The starting design was a nanobody (VHH) of 113 residues, modelled against an AbrB/MazE/SpoVT family DNA-binding domain-containing protein from Microbacterium. It sat with its CDR loops against a short helical stretch of the target, while CDR2 also reached the N-terminal loop and a nearby strand. All structures and binding outcomes described here were predicted by computer, and none was measured.

Target sequence: MSGLLVHGPRMIGARRQLSIPRRVLVSAGIEVPGRVRFEVAEGVVCVRRAEEGEEGAQMVSKVGQLVTPPWVMQTLGVGVGGAIYARPRADAVVEVLAGSRLQFELEGAA

Starting nanobody sequence: QVQLQESGGGLVQPGGSLRLSCAASGTISNFDDAGWYRQAPGKERELVASILDGGDTLYAESVEGRFTISRDNVKNTLYLQMNSLKPEDTAMYYCRDFDTDSWGQGTQVTVSS

Here is the predicted structure of the unmutated complex.
């Protein structure tokens, strides 16, 4: 079966803005504009669809722009201008990866 | 605006198979970024499979390993092969072209003994 495709790099802006392409979000099951939240699942930072009223939720714009909570950069080990990648997963989840994590995964699989 | 039409639904016994097709009419749709959704009575519409330009595919956990999304760029048709069908798969199935944000009108799949 096909593998998981990563999309990027994308750079975190000075006000922690991050853009994930609409096609990536929709393919995972996240409609845009819509409500999402960041969380850690199985050791990986993810963006997932959020319910209305859910604590920690934010709006992602129709073009895929959102704001990373401060803990996200710390967890990923990247700062402003740092490169990140998006990896869609079904069931309304998109993983957010630093390049170092992606390189580790590729070397481990080889 | 692209008009999409699904076909291939029907009544099938548990364990059976169906192949859904989605054809575009009138305008250019090549299903570069596209998906299949389903909606059971009383439930919200959910994405069951998607395919992106470059060929990467994603599946909802409930259908992974049983359903296969594909497209034929010559016929301009999106497909959903559904194997090992279960009563829980009973729903109206819709195709969607993500780029045009177009939906089909749906085809009913009913799985019962």
């Amino acid at each position: 079966m096909s593998g998981l495709l990563v999309h990027g790099p994308r750079m975190i802006g000075a006000r922690r803005q991050l853009s994930i392409p609409r096609r990536v979000l929709v393919s995972a099951g996240i409609e845009v504009p819509g409500r999402v939240r960041f969380e850690v699942a199985e050791g990986v930072v993810c963006v997932r669809r959020a319910e209305e009223g859910e604590e920690g939720a934010q709006m992602v714009s129709k073009v895929g722009q959102l704001v990373t909570p401060p803990w996200v950069m710390q967890t990923l080990g990247v700062g402003v201008g740092g490169a990140i990648y998006a990896r869609p997963r079904a069931d309304a989840v998109v993983e957010v990866l630093a390049g170092s994590r992606l390189q580790f995964e590729l070397e481990g699989a080889a | 605006q692209v008009q999409l039409q699904e076909s291939g639904g029907g009544l099938v016994q548990p364990g059976g198979s169906l192949r859904l097709s989605c054809a575009a009419s009138g305008t250019i749709s090549n299903f570069d970024d596209a998906g299949w959704y389903r909606q059971a009575p009383g439930k919200e519409r959910e994405l069951v499979a998607s395919i992106l330009d470059g060929g990467d595919t994603l599946y909802a956990e409930s259908v992974e390993g049983r359903f296969t999304i594909s497209r034929d760029n010559v016929k301009n048709t999106l497909y959903l092969q559904m194997n090992s069908l279960k009563p829980e798969d009973t729903a109206m199935y819709y195709c969607r072209d993500f780029d045009t944000d177009s939906w089909g009108q749906g085809t009913q799949v009913t799985v019962s003994s």

Residues are numbered sequentially along each chain, without an antibody numbering scheme. On the target's helix, Arg23 formed a salt bridge with nanobody Asp33, and Ser27 was contacted by nanobody Ser50, Leu52 and Phe98. Nanobody Arg96 paired with target Glu31 but also lay near the like charge of target Arg22. Each candidate carried one change to the template, the best design up to that point, and was compared with it.

The first candidate carried Asp33Trp in CDR1, where the aspartate had both packed against target Arg23 and paired with its charge. It was predicted to bind far more loosely than the template. No reliable pose emerged, perhaps because the large indole could not be accommodated beside the arginine.

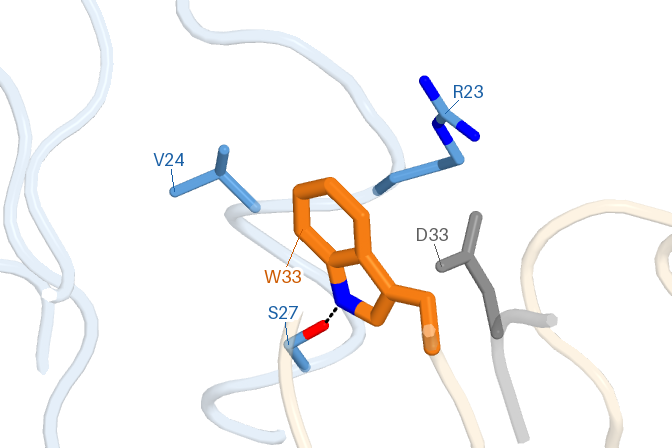
Asp33Trp beside target Arg23, Val24 and Ser27, with the old side chain in gray, the new one in orange and the target's residues in blue. Only one of the repeated predictions is pictured each time, with dashes for its possible hydrogen bonds; the description keeps to bonds found in a majority of the models.

Leu52Pro replaced a CDR2 leucine that rested on target Ser27. Predicted binding dropped steeply, and the complex could not be modelled with confidence. Proline has less reach than leucine and restricts the backbone, so it may have both removed packing and distorted the loop.

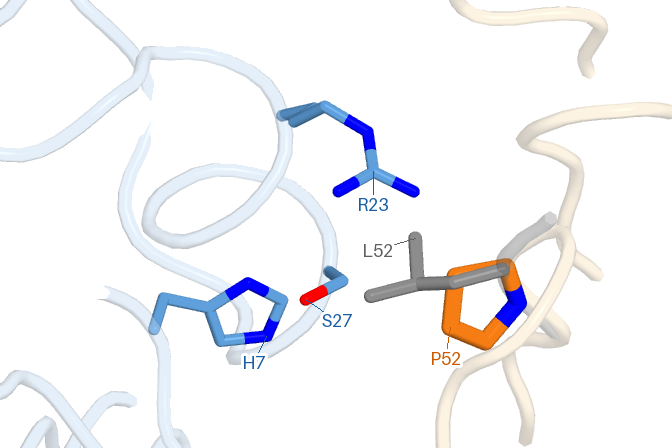
Leu52Pro laid onto the template's pose, with target His7, Arg23 and Ser27.

Leu58Val shortened the CDR2 side chain lying against Pro88 of the target's strand. Computed affinity was maintained, and the template was kept. Valine touched target Pro88 and Ala90, while nanobody Leu52 and Asp53 gained contacts with Arg23 and nanobody Glu64 bonded to the backbone of Met1. A smaller hydrophobic residue apparently sufficed, although the additional contacts brought no net benefit.

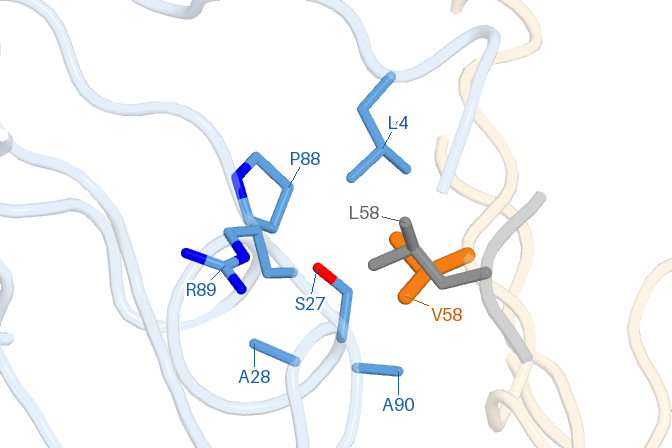
Leu58Val among target residues including Pro88, Arg89 and Ala90.

Asp101Arg reversed the charge of a CDR3 residue that only grazed target Arg22. This candidate was expected to bind much more loosely, and its placement became uncertain. A further positive charge near Arg22, which already lay close to nanobody Arg96, was probably repulsive.

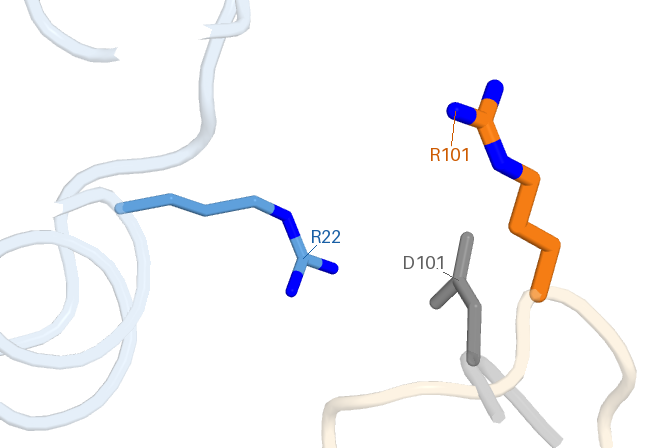
Asp101Arg laid onto the template's pose, near target Arg22.

Asp33Ala reduced the CDR1 partner of target Arg23 to a methyl group, removing its charge. Modelled binding rose, and this candidate became the template. Alanine still packed on Arg23, which now formed salt bridges with nanobody Asp53 and Asp99. Taken with the tryptophan result, this suggested that a small residue left room for the arginine to reach other acidic partners.

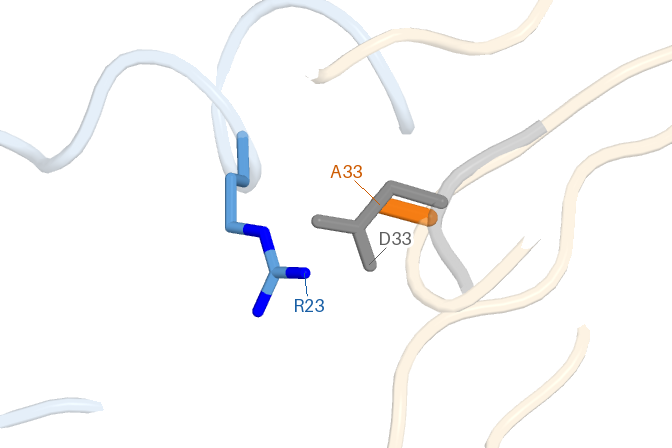
Asp33Ala beside target Arg23.

On this new template, Asp56Thr altered a CDR2 residue that packed on Leu5 in the target's N-terminal loop. Predicted affinity was essentially unchanged, and the change was not retained. Threonine made only marginal contact with Leu5, and a hydrogen bond from the backbone of nanobody Glu61 to target Asp91 disappeared. Neither interaction seemed to contribute much at this stage.

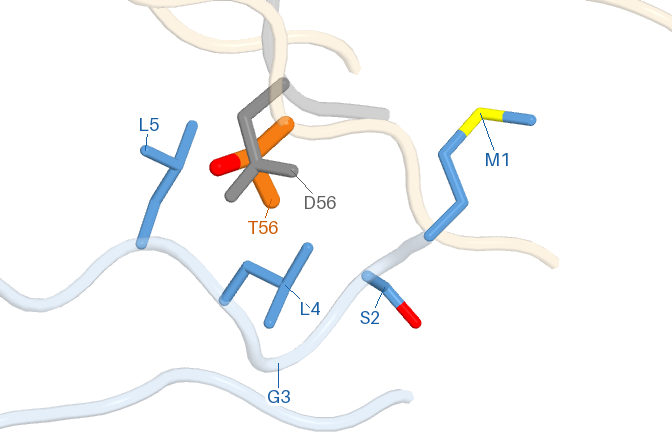
Asp56Thr beside the target's N-terminal residues Met1 to Leu5.

Phe98Trp enlarged a CDR3 ring that lay on target Val26 and Ser27, at a position whose backbone bonded to target Arg22. The candidate was predicted to bind far more loosely. It had no dependable pose, suggesting that the surface of the helix could not take the larger ring.

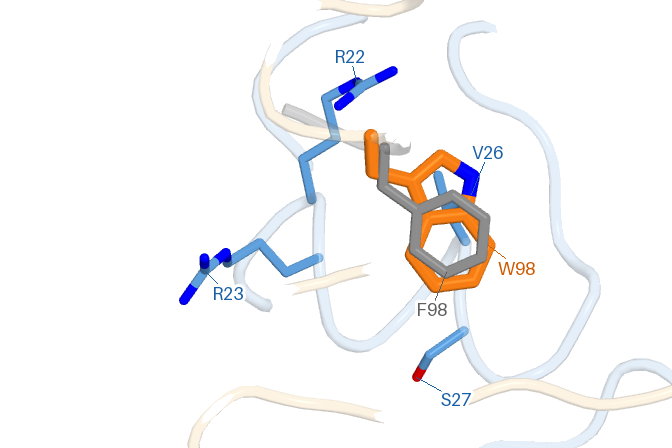
Phe98Trp laid onto the template's pose, with target Arg22, Arg23, Val26 and Ser27.

Asp99Gly removed the CDR3 side chain that now formed a salt bridge with target Arg23. Computed binding fell sharply, and no convincing complex was obtained. The lost charge pair was the likeliest cause, though glycine may also have made the loop more flexible.

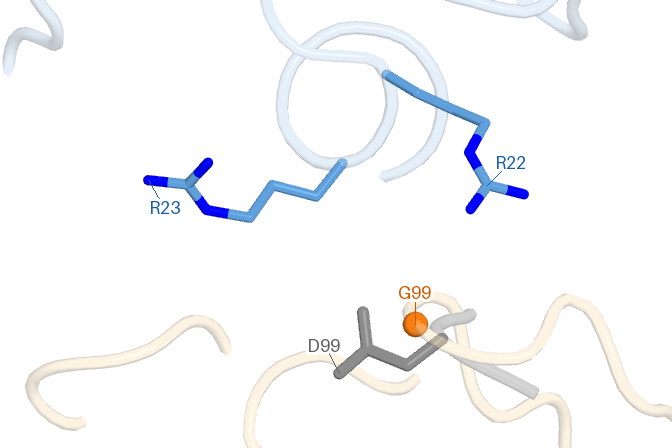
Asp99Gly near target Arg22 and Arg23.

Leu58Gln put an amide in place of the leucine, which in this template packed on target Pro88 and Arg89. Predicted affinity worsened greatly. Glutamine nevertheless kept both contacts and added hydrogen bonds to the backbone of target Pro88 and Ala90. The bond from nanobody Glu61 to Asp91 was lost, but that had been harmless with Asp56Thr. Since valine had been tolerated earlier, the site probably preferred a nonpolar group, with the new bonds failing to repay the cost of stripping water from an amide.

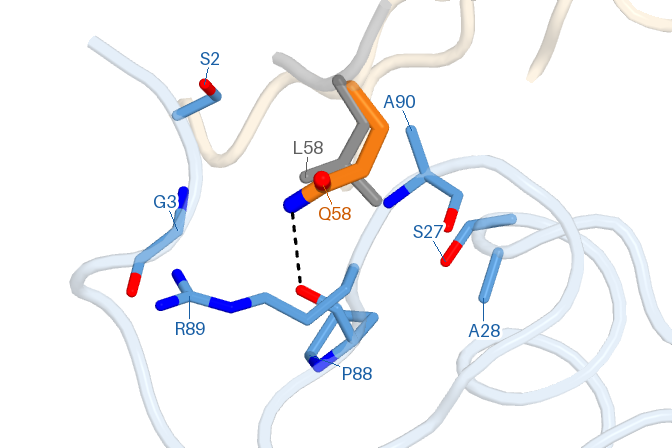
Leu58Gln among target residues including Pro88, Arg89 and Ala90.

Gly55Thr added a side chain at a CDR2 position that had no consistent contact with the target. The candidate was expected to bind about as tightly as the template, which stayed in place. Threonine likewise found no lasting partner, perhaps being too short, although nanobody Leu52 gained packing against target His7 and Val24.

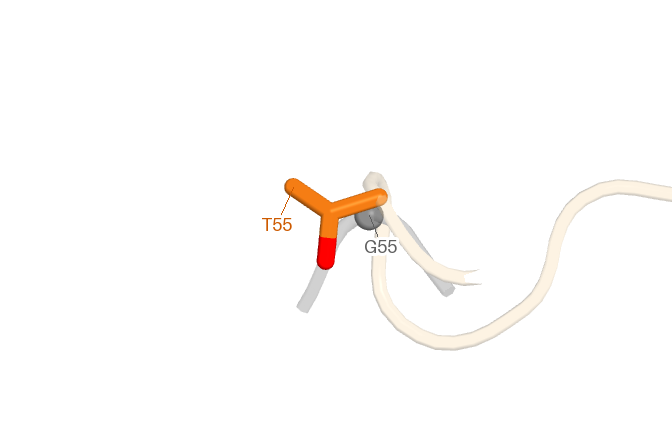
Gly55Thr, with no target residue near enough to be drawn.

Phe98Met exchanged the ring on target Val26 and Ser27 for a flexible chain. Modelled binding dropped. Methionine preserved that packing and the backbone bond to target Arg22, so the contacts alone did not explain the loss. Considered alongside tryptophan, it suggested that phenylalanine offered a suitable combination of size and rigidity.

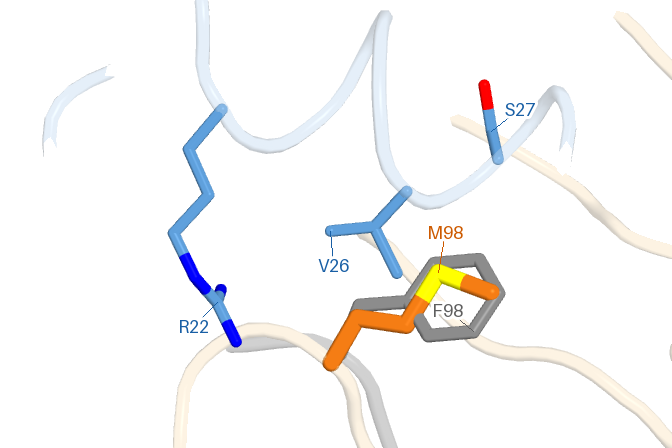
Phe98Met against target Arg22, Val26 and Ser27.

Ser50Tyr replaced a small CDR2 residue that packed on target Ser27 and hydrogen-bonded to its backbone. Computed affinity worsened markedly, and the nanobody could no longer be placed with confidence. Tyrosine carries its hydroxyl much farther out than serine, and its ring probably crowded this close approach to the helix.

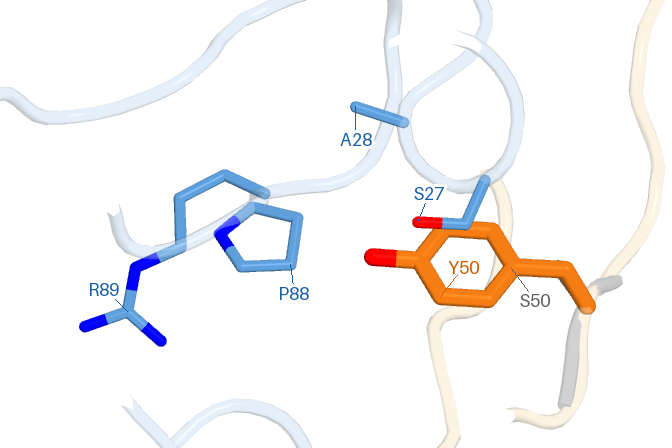
Ser50Tyr laid onto the template's pose, with target Ser27, Ala28, Pro88 and Arg89.

Asp56Ser substituted a small, neutral, polar residue for the aspartate on target Leu5. This candidate was predicted to bind much like the template and was not carried forward. Serine kept the Leu5 contact, while nanobody Glu61 again lost its bond to target Asp91. As with threonine, the negative charge appeared dispensable in this template.

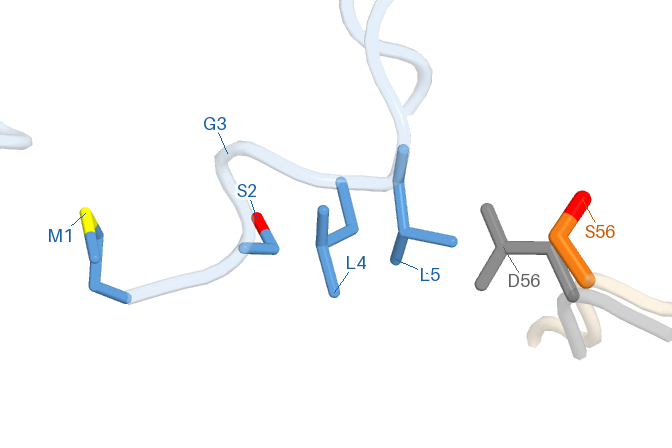
Asp56Ser beside the target's N-terminal residues Met1 to Leu5.

Tyr59Trp enlarged a CDR2 residue that only brushed target Ala90. Predicted binding stayed level, leaving the template as it was. Tryptophan packed on target Ser2, and nanobody Asp56 picked up a contact with Gly3. Such contacts at the presumably mobile tip of the target's chain may have been worth little.

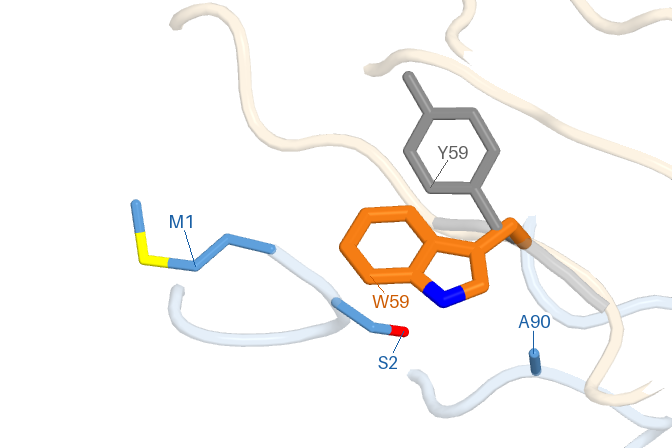
Tyr59Trp near target Met1, Ser2 and Ala90.

Gly55Phe placed an aromatic ring where glycine had lacked a steady partner. Computed affinity improved, and the candidate was adopted as the template. Phenylalanine packed on target Leu5, nanobody Asp32 gained a salt bridge with Arg23, and nanobody Leu52 reached His7 and Val24. Because the Leu52 contacts had also appeared with threonine, without benefit, the hydrophobic contact with Leu5 and possibly the added salt bridge were the more likely sources of the gain.

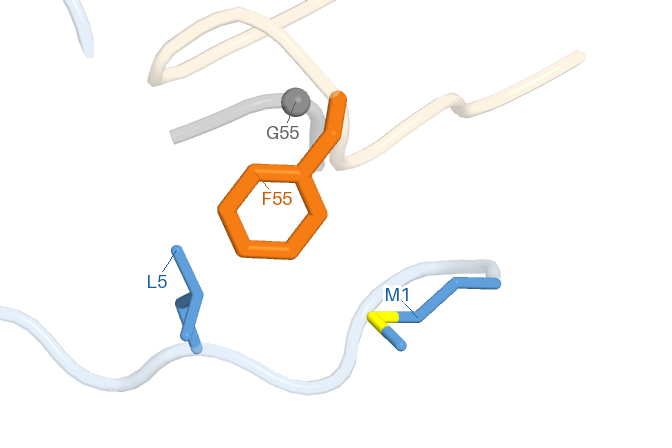
Gly55Phe near target Met1 and Leu5.

Tyr59Ser, made on the template carrying Asp33Ala/Gly55Phe, removed the ring that lay at the edge of target Ala90. The candidate was predicted to bind more tightly and became the template in turn. Serine remained just as marginally in touch with Ala90, and no contacts were gained elsewhere, so the contacts offered no explanation.

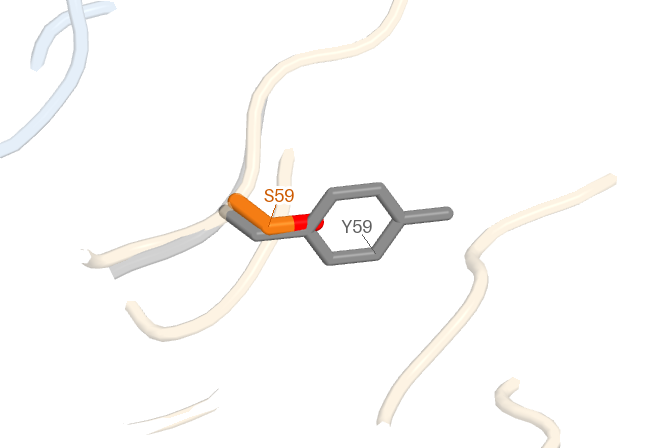
Tyr59Ser, with no target residue close enough to be shown.

Asp99Gly was then applied to this template, in which the aspartate still paired with target Arg23. Modelled binding again dropped steeply, leaving no trustworthy pose. Although nanobody Asp32 and Asp53 also engaged Arg23 in the template, they apparently could not stand in for Asp99.

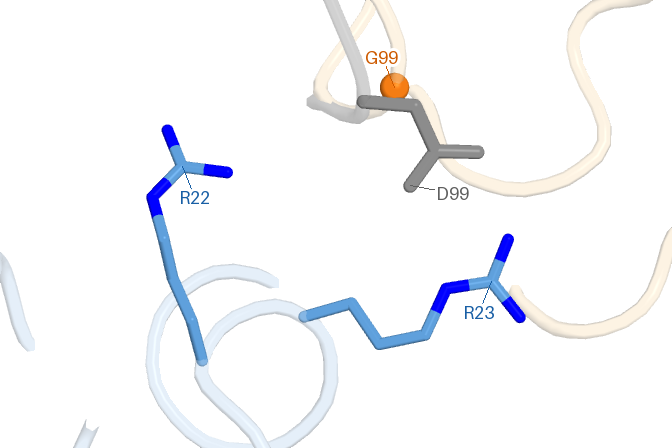
Asp99Gly laid onto the later template's pose, near target Arg22 and Arg23.

Leu52His changed a residue that by now packed on target His7, Arg23, Val24 and Ser27. Predicted affinity worsened severely, and no secure placement was found. A flat, polar imidazole probably fitted this enclosed site poorly. Together with the proline result, this pointed to a need for leucine's shape as well as its nonpolar character.

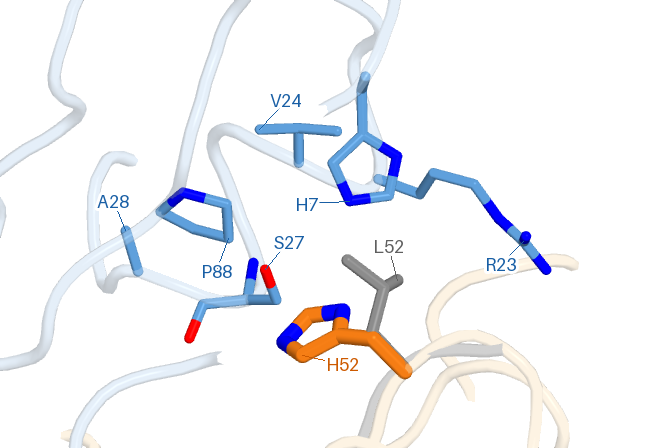
Leu52His laid onto the template's pose, among target residues including His7, Arg23, Val24 and Ser27.

Asp56Ile replaced an aspartate that, in this template, packed along target Gly3, Leu4 and Leu5 and hydrogen-bonded to the backbone of both leucines. The candidate was expected to bind more loosely. Isoleucine kept only the packing on Leu5, and nanobody Asp53 lost its own contact with that residue. Serine and threonine had been tolerated on an earlier template lacking these bonds, so the loss plausibly reflected the position's greater involvement here and isoleucine's inability to form side-chain hydrogen bonds.

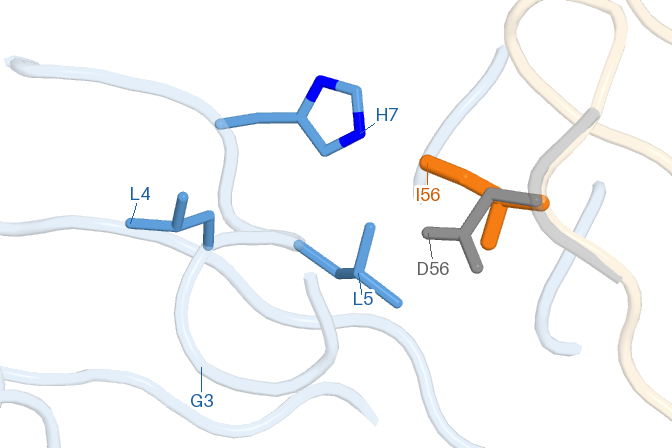
Asp56Ile beside target Gly3, Leu4, Leu5 and His7.

The best design overall carried Asp33Ala/Gly55Phe/Tyr59Ser. It was predicted to bind far more tightly than the starting nanobody, and its interface was modelled with confidence.

Final nanobody sequence: QVQLQESGGGLVQPGGSLRLSCAASGTISNFDAAGWYRQAPGKERELVASILDGFDTLSAESVEGRFTISRDNVKNTLYLQMNSLKPEDTAMYYCRDFDTDSWGQGTQVTVSS

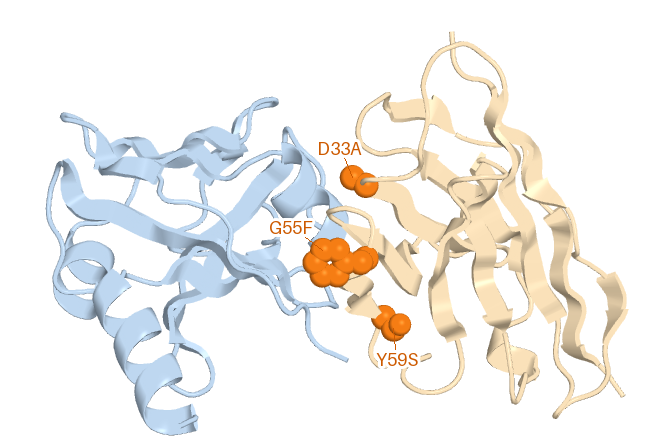
The whole final complex, with the target in pale blue, the nanobody in pale orange and the side chains that differ from the start as orange spheres.

Taken together, the predictions favored a binder that met the target's helical arginines with acidic side chains. Nanobody Asp32, Asp53 and Asp99 surrounded Arg23, with a small alanine at position 33 beside them, and Asp101 paired with Arg22. Against the rest of the helix, they favored a small hydrogen-bonding serine at nanobody position 50, leucine at 52 and phenylalanine at 98. The target's N-terminal loop was best served by an aromatic ring at position 55 to cover Leu5 and a polar residue at 56 able to bond to its backbone, while the strand around Pro88 suited an aliphatic residue at 58. Serine was preferred at 59 for reasons that remained unclear. The predictions argued against large rings at 33 and 50, tryptophan or methionine at 98, proline or histidine at 52, isoleucine at 56, glutamine at 58, removal of the Asp99 side chain, and a positive charge at 101.